The target is a putative bacterial toxin-antitoxin system toxin component of the PIN family.

Target sequence: MITAVADTNIYISALLFGGPCETILSMARSGLIALYHSPPIERELRRTLRDKFGWSDLQVRDAITELRALSGRILPTLHFDNVVGDEPDHRILECAVSARADYLITGDKRHLQPLKHFRGVQIVSPRTFLNLFR

Starting minibinder sequence: MTLEEKIEEAKKMAARHVRIAMNDPDFDKYKDPAGDAVEGQSEAALFKRLLKRELKRLLRLLQ

The two are predicted to dock like this:
């Protein structure tokens, strides 16, 4: 089974806009792929939905419950810095490497995608990830 | 909450999300992952799409 970590903006896009990211979450919900996430990803998702998108505490709680239902929660065992120019991206890399995921799915063309791969994890866009199943 | 009140709340949330998609300085972070769901759509088309999604959320059809 293919394993992956999705960056927080994948969840945001799926929840708010749908499209490719919603398809990826549906694949995880159906068991076609295994998604993993971490407490830092949960915190970022909660904060972004509340503060940027105006979701109520109840709506945020429901979203986190759904995240935990479709994605495995892991506690990262590694700590990285100075791999990329954006410090918060290190929390995403820590989750992916600690989970031994096949893929890290991200829309970040500036910092994460240019790495292409890191410590056994392939870094791909949502569209590239979906193309694996064509 | 009446059906009319649910519809008004959904419209408010959809409008907020459209404004973010069209005007937020961080828009690329959401646009690139969203792909065709956001790219190339008029504001009106995006609003109609997001309104449908907000109504489903309020009715918990996505749960």
């Amino acid at each position: 089974m293919i394993t992956a970590v999705a960056d927080t903006n994948i969840y945001i896009s799926a929840l708010l806009f749908g499209g490719p990211c919603e398809t990826i979450l549906s694949m995880a919900r159906s068991g076609l792929i295994a998604l993993y996430h971490s407490p830092p990803i949960e915190r970022e998702l909660r904060r972004t939905l509340r503060d940027k998108f105006g979701w109520s505490d109840l709506q945020v709680r429901d979203a986190i419950t759904e995240l935990r239902a479709l994605s495995g929660r892991i506690l990262p065992t590694l700590h990285f810095d100075n791999v990329v120019g954006d410090e918060p991206d290190h929390r995403i890399l820590e989750c992916a490497v600690s989970a031994r995921a096949d893929y890290l799915i991200t829309g970040d063309k500036r910092h994460l995608q240019p790495l292409k791969h890191f410590r056994g994890v392939q870094i791909v866009s949502p569209r590239t990830f979906l193309n694996l199943f064509r | 909450m009446t059906l009319e009140e649910k519809i008004e709340e959904a419209k408010k949330m959809a409008a907020r999300h459209v404004r973010i998609a069209m005007n937020d300085p961080d828009f690329d972070k959401y646009k690139d992952p969203a792909g065709d769901a956001v790219e190339g759509q008029s504001e009106a088309a995006l609003f109609k799409r997001l309104l449908k999604r907000e109504l489903k959320r309020l009715l918990r059809l996505l749960q």

All structures and binding outcomes here are computational predictions, and none has been measured.

## Design 1: K31V

K31, in the binder's second helix, makes no steady contact with the target. Where does K31V stand in predicted binding relative to the running best, for now the starting sequence?

Behind it. The variant cannot be placed on the target with confidence, and the contacts do not explain why.

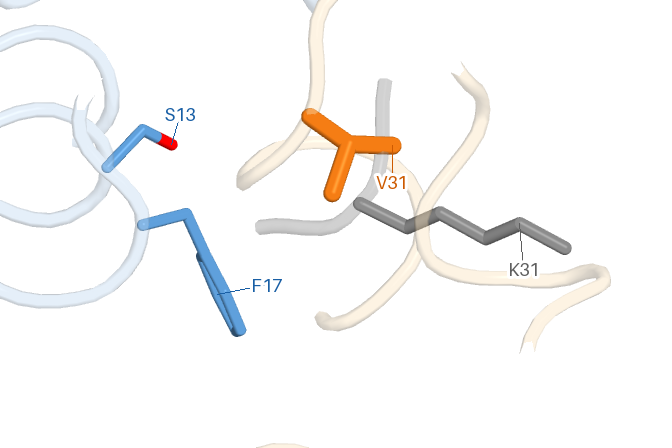
K31V near target S13 and F17, with the old side chain gray, the new one orange and target residues blue. In every panel, a dashed line is a polar contact in that particular model; the text follows the consensus of the predictions, so the two can differ.

## Design 2: R16Y

R16, in the binder's first helix, hydrogen-bonds to the backbone of target K52 and F53 and rests against F53 and G54. What is the verdict on R16Y?

Detrimental, by prediction, and no reliable pose emerges. At this stage the binder may depend on arginine's backbone bonds, which tyrosine would struggle to reproduce.

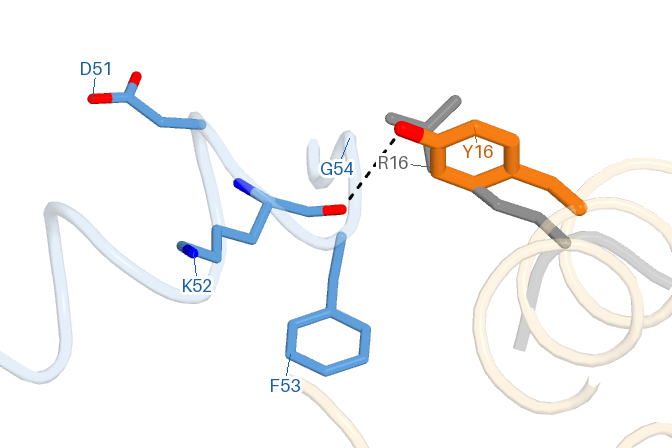
R16Y beside target D51, K52, F53 and G54.

## Design 3: R53F

R53, in the binder's third helix, hydrogen-bonds to the backbone of target A14 and L16, lies against F17 and forms a salt bridge with E22. Is R53F a gain or a loss for binding?

A predicted loss, with no dependable pose. Phenylalanine could offer target F17 a nonpolar surface, but probably cannot make up for the missing charge and hydrogen bonds.

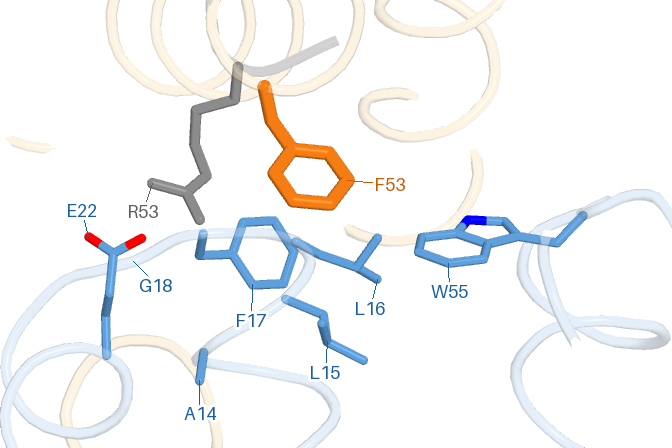
R53F overlaid on the earlier pose, near target A14, L16, F17, E22 and W55.

## Design 4: Q63S

Q63, the binder's last residue, has no lasting contact with the target. Does Q63S retain, exceed or fall short of the running best's predicted binding?

It retains it. Serine finds no steady partner either, which suggests that this end matters little. The replacement is not kept.

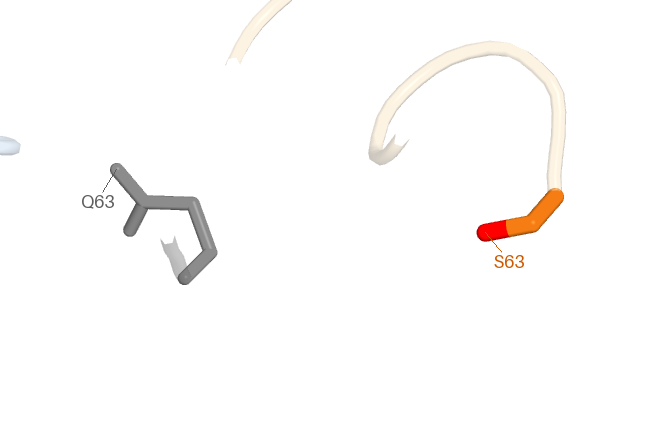
Q63S, with the old binder overlaid on the new pose and no target residue close enough to draw.

## Design 5: R53L

Leucine now replaces binder R53, which engages target A14, L16, F17 and E22. Is R53L a favourable change for binding?

No, it is predicted to be unfavourable, and the binder's placement becomes uncertain. Both an aromatic and an aliphatic residue fare worse here, pointing to arginine's polar head as the important part.

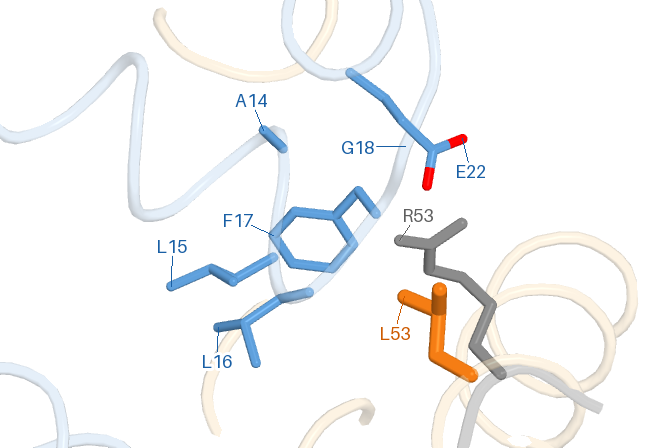
R53L overlaid on the earlier pose, near target A14, L15, L16, F17 and E22.

## Design 6: L50A

L50, in the binder's third helix, rests against target F17. Where does L50A stand relative to the running best?

Far ahead in predicted binding, and it becomes the running best. Alanine still touches target F17. Binder H17 now meets target G54 and bonds to its backbone, and binder A21 reaches target L16, while binder R16 and Y30 lose their packing against target G54 and K52, respectively. Leucine may have been too bulky to let the first helix settle.

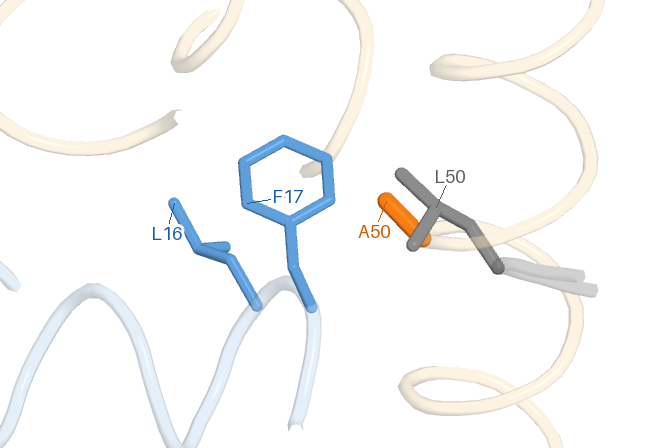
L50A beside target L16 and F17.

## Design 7: K31V

With L50A in place, binder K31 just grazes target F17. What is the verdict on K31V in this setting?

Neutral in the prediction, so it is not carried forward. Valine brushes target S13, and binder H17 trades target G54 for L16, F17 and F53. The same replacement hurt the starting sequence, so its cost seems to depend on the surrounding interface.

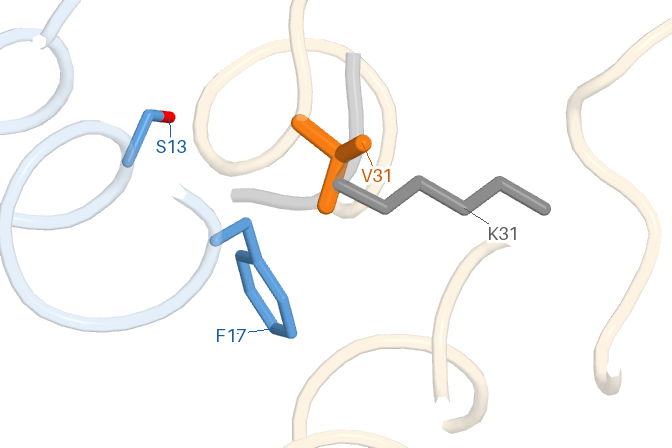
K31V near target S13 and F17.

## Design 8: I20L

I20, in the binder's first helix, lies against target F53. Is I20L a gain or a loss for binding?

A predicted gain, and it joins L50A in the running best. Leucine keeps the contact, while binder D24 shifts its packing from target F53 to K52. Leucine branches farther from the backbone than isoleucine, which may suit both the helix and the neighbouring aromatic ring.

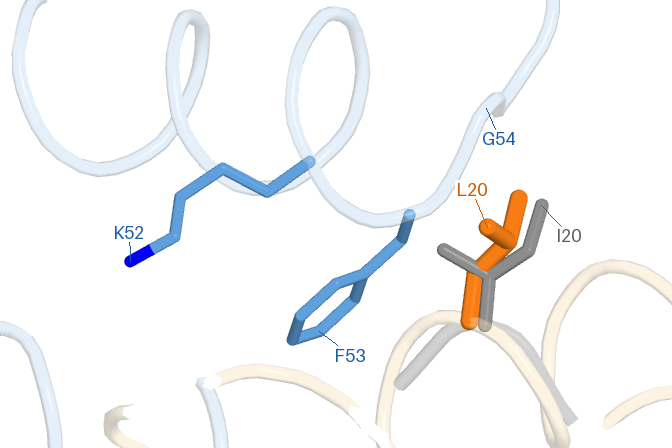
I20L beside target K52, F53 and G54.

## Design 9: L20V

Valine takes the place of the binder's new L20, which touches target F53. Does L20V retain, exceed or fall short of the running best's predicted binding?

It falls short. Valine still reaches target F53, but binder D24 and R49 lose their packing against target K52 and F17, respectively. Like isoleucine, valine branches next to the backbone, supporting the idea that leucine's shape matters.

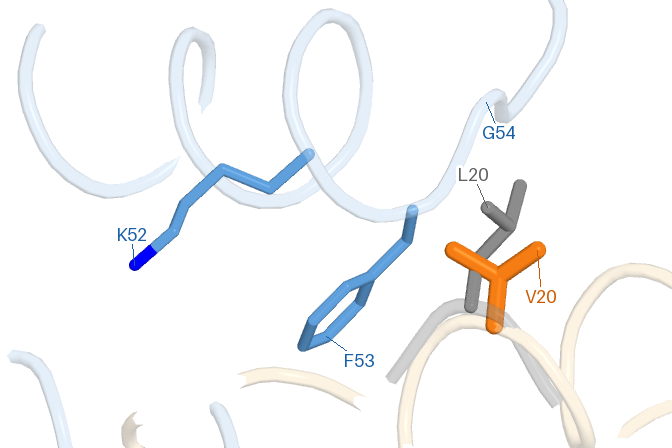
L20V beside target K52, F53 and G54.

## Design 10: R57L

R57, in the binder's third helix, hydrogen-bonds to the backbone of target L15 and lies along L15 and W55. Is R57L a favourable change?

No, it is predicted to be strongly unfavourable. Leucine touches target L58 and Q59 instead, and binder A21 and Y30 both lose target L16. Arginine probably secures this helix with a backbone bond that a hydrocarbon side chain cannot make.

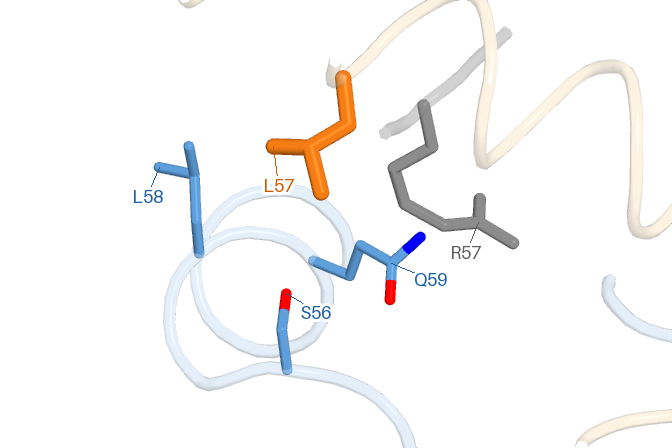
R57L near target S56, L58 and Q59, with the old binder overlaid on the new pose.

## Design 11: R53L

In the I20L/L50A binder, R53 bonds to the backbone of target A14 and L15, still touching F17 and pairing with E22. Where does R53L stand against this running best?

Far behind in predicted binding, with no trustworthy pose. The improvements elsewhere apparently cannot substitute for this arginine's polar network.

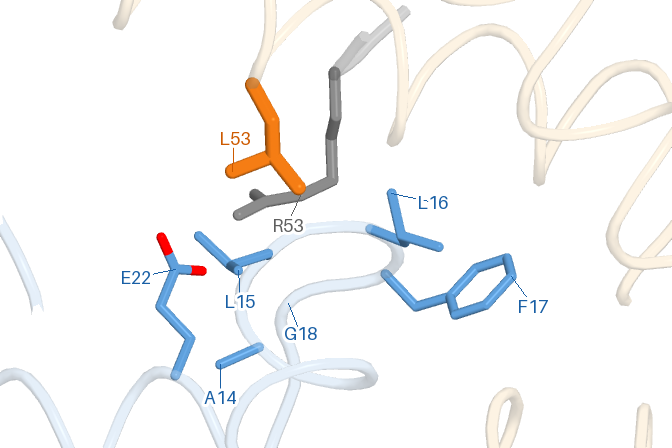
R53L near target A14, L15, L16, F17 and E22.

## Design 12: P33A

P33, in the binder's second helix, sits against target I10, S13 and C21. What is the verdict on P33A?

Beneficial, by prediction, making I20L/P33A/L50A the running best. Alanine only skims those residues and their neighbours, but binder D24, K29 and Y30 gain packing against target F53, N9 and S13, respectively. Binder A50 loses target F17, and binder R60 loses its salt bridge to target D62. Removing proline's rigid ring may let the second helix seat more comfortably.

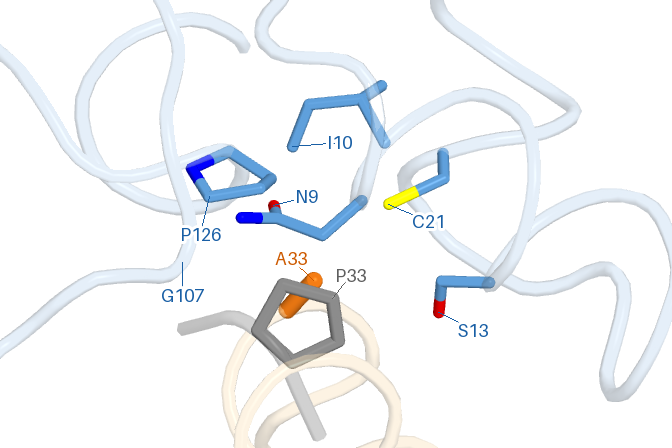
P33A among target N9, I10, S13, C21, G107 and P126.

## Design 13: R16I

By now, binder R16 only brushes target G54. Is R16I a gain or a loss for binding?

Seemingly neither: the prediction is a wash, and arginine stays. Isoleucine has no steady target contact. The backbone bonds that R16 made in the starting design are already gone, so there is probably less to lose than with R16Y.

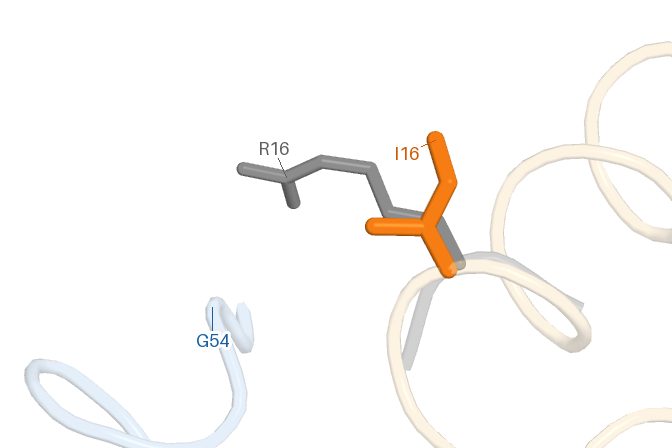
R16I near target G54.

## Design 14: D32W

D32, in the binder's second helix, touches target K109 and forms a salt bridge with it. Does D32W retain, exceed or fall short of the running best's predicted binding?

It retains it, and is not adopted. Tryptophan lies against target G107 and K109, and binder K29 picks up target D108. The added packing may offset the lost charge pair.

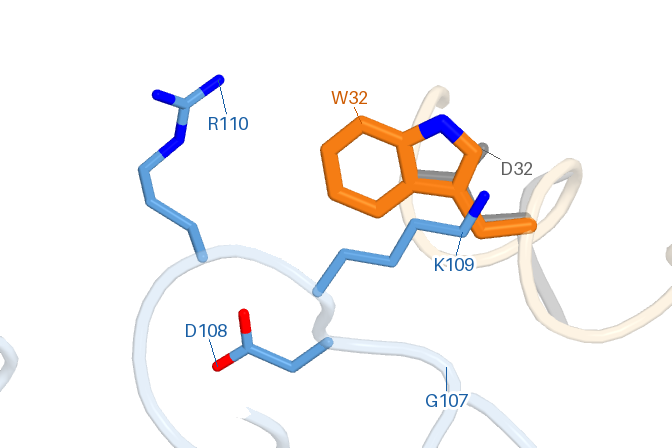
D32W beside target G107, D108, K109 and R110.

## Design 15: F27Y

F27, in the binder's second helix, rests on target F17. Is F27Y, which adds a hydroxyl group, a favourable change?

No, predicted binding is much worse. Tyrosine still meets target F17, but binder K29 and Y30 lose their packing against target N9 and S13, and binder D32 loses its salt bridge. New contacts elsewhere do not compensate. The hydroxyl may be hard to accommodate in this nonpolar spot, disturbing the second helix.

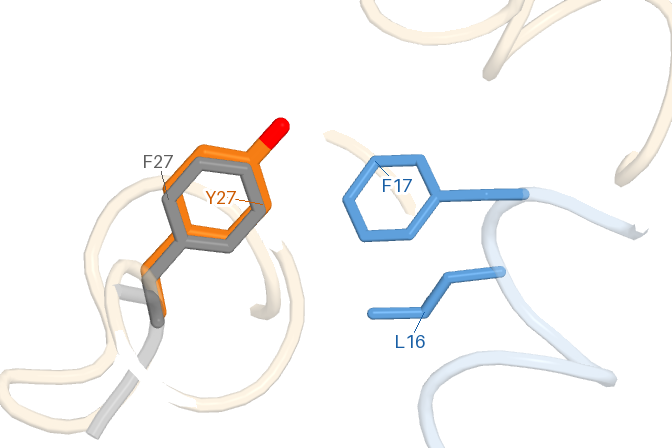
F27Y beside target L16 and F17.

## Design 16: M13N

M13, in the binder's first helix, has no steady target contact. Where does M13N stand relative to the running best?

Far behind in predicted binding. Asparagine has no steady contact either, yet binder K29, Y30 and D32 lose packing against target N9, S13 and K109, respectively. The effect is presumably indirect: methionine may support the binder's fold, whereas asparagine is polar and a poor helix former.

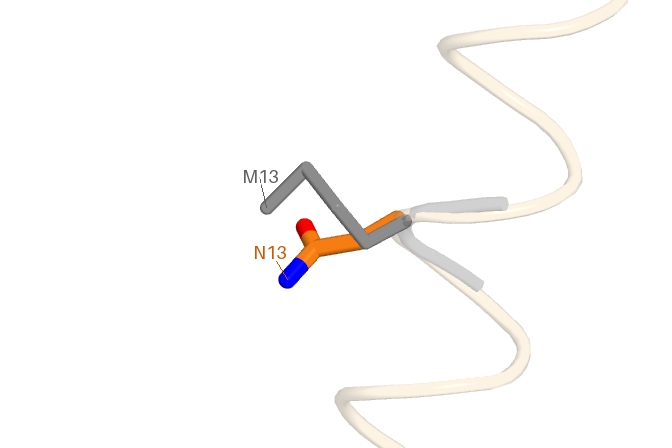
M13N, with no target residue close enough to draw.

## Design 17: H17N

H17, in the binder's first helix, hydrogen-bonds to the backbone of target G54 and touches G54 and W55. What is the verdict on H17N?

Neutral, as computed, so histidine stays. Asparagine keeps contact with target W55 and hydrogen-bonds to target Q59, though binder D32 loses its salt bridge. A compact polar residue can apparently trade one hydrogen bond for another here.

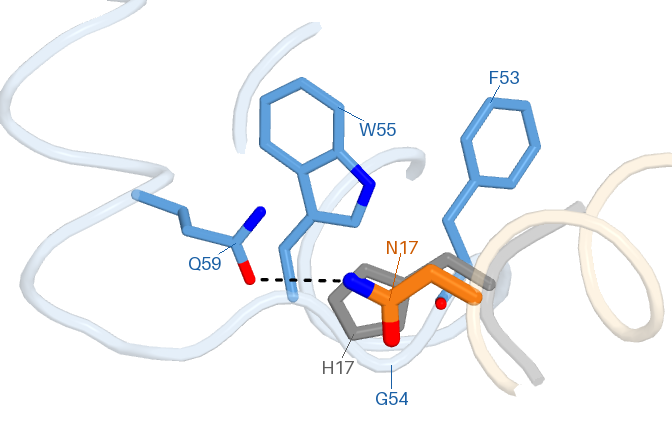
H17N near target F53, G54, W55 and Q59.

## Design 18: Y30E

Y30, in the binder's second helix, nestles among target N9, I12, S13, L16 and F53, and its backbone hydrogen-bonds to S13. Is Y30E a gain or a loss for binding?

A large predicted loss. The pose shifts, glutamate makes only a backbone-to-backbone hydrogen bond with target K109, and binder A21 loses target L16 and F53. A charged side chain probably cannot stand in for the ring at this largely nonpolar site.

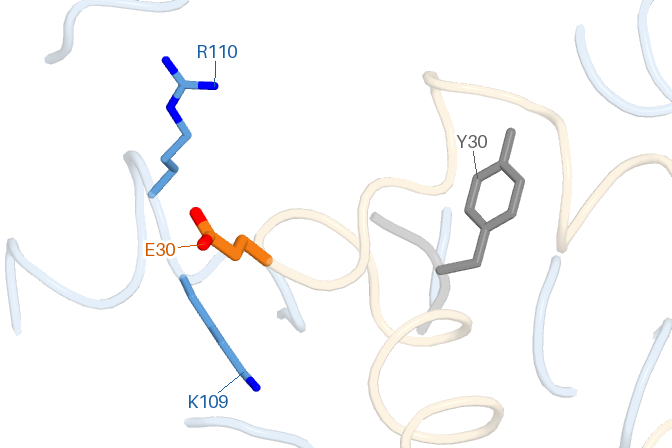
Y30E near target K109 and R110, with the old binder overlaid on the new pose.

## Design 19: H17Q

Glutamine replaces binder H17, the partner of target G54 and W55. Does H17Q retain, exceed or fall short of the running best's predicted binding?

It falls far short. Glutamine touches target L16 and F53 and hydrogen-bonds to W55 and the F53 backbone. Meanwhile binder A21, D24 and F27 lose target L16, F53 and F17, respectively. Asparagine also gave up the bond to target G54 at no apparent cost, so the likelier problem is that the longer glutamine finds partners that displace its neighbours.

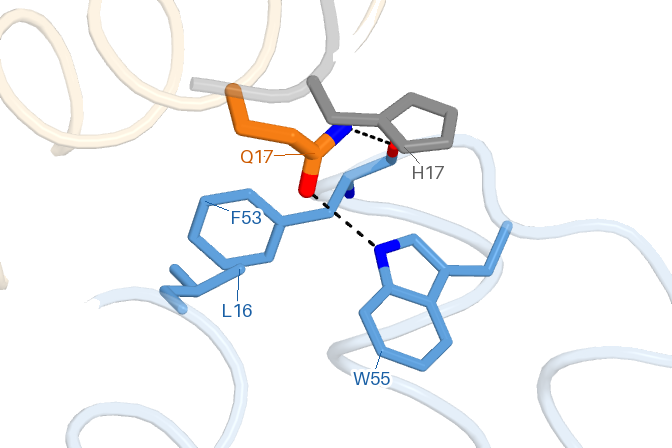
H17Q near target L16, F53 and W55, with the old binder overlaid on the new pose.

## What this target wants

The best design overall is I20L/P33A/L50A, which ranks far above the start in predicted binding and has a confidently modelled interface.

Its sequence: MTLEEKIEEAKKMAARHVRLAMNDPDFDKYKDAAGDAVEGQSEAALFKRALKRELKRLLRLLQ

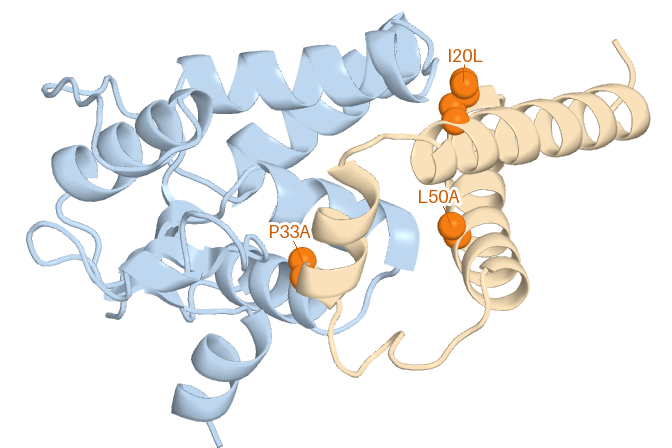
The whole final complex, with the target pale blue, the binder pale orange and the side chains of I20L/P33A/L50A as orange spheres.

The predictions favour a binder that covers the target's nonpolar L16, F17 and F53 with well-fitted side chains: leucine at binder position 20, phenylalanine at 27, tyrosine at 30 and a small alanine at 50. They also favour arginines at binder positions 53 and 57, which bond to the target backbone at A14 and L15, with R53 also pairing with target E22. Alanine at binder position 33 and methionine at 13 are preferred despite little or no direct contact, probably because they support the helices.

There is some latitude in the binder. Position 17 accepts histidine or asparagine, 32 aspartate or tryptophan, and 63 glutamine or serine. In the improved designs, isoleucine at 16 and valine at 31 are also tolerated.

The predictions argue against hydrophobic replacements for binder R53 or R57, branching next to the backbone at 20, leucine's bulk at 50 and proline at 33. They also weigh heavily against a hydroxyl on the ring at 27, glutamate at 30, asparagine at 13 and glutamine at 17.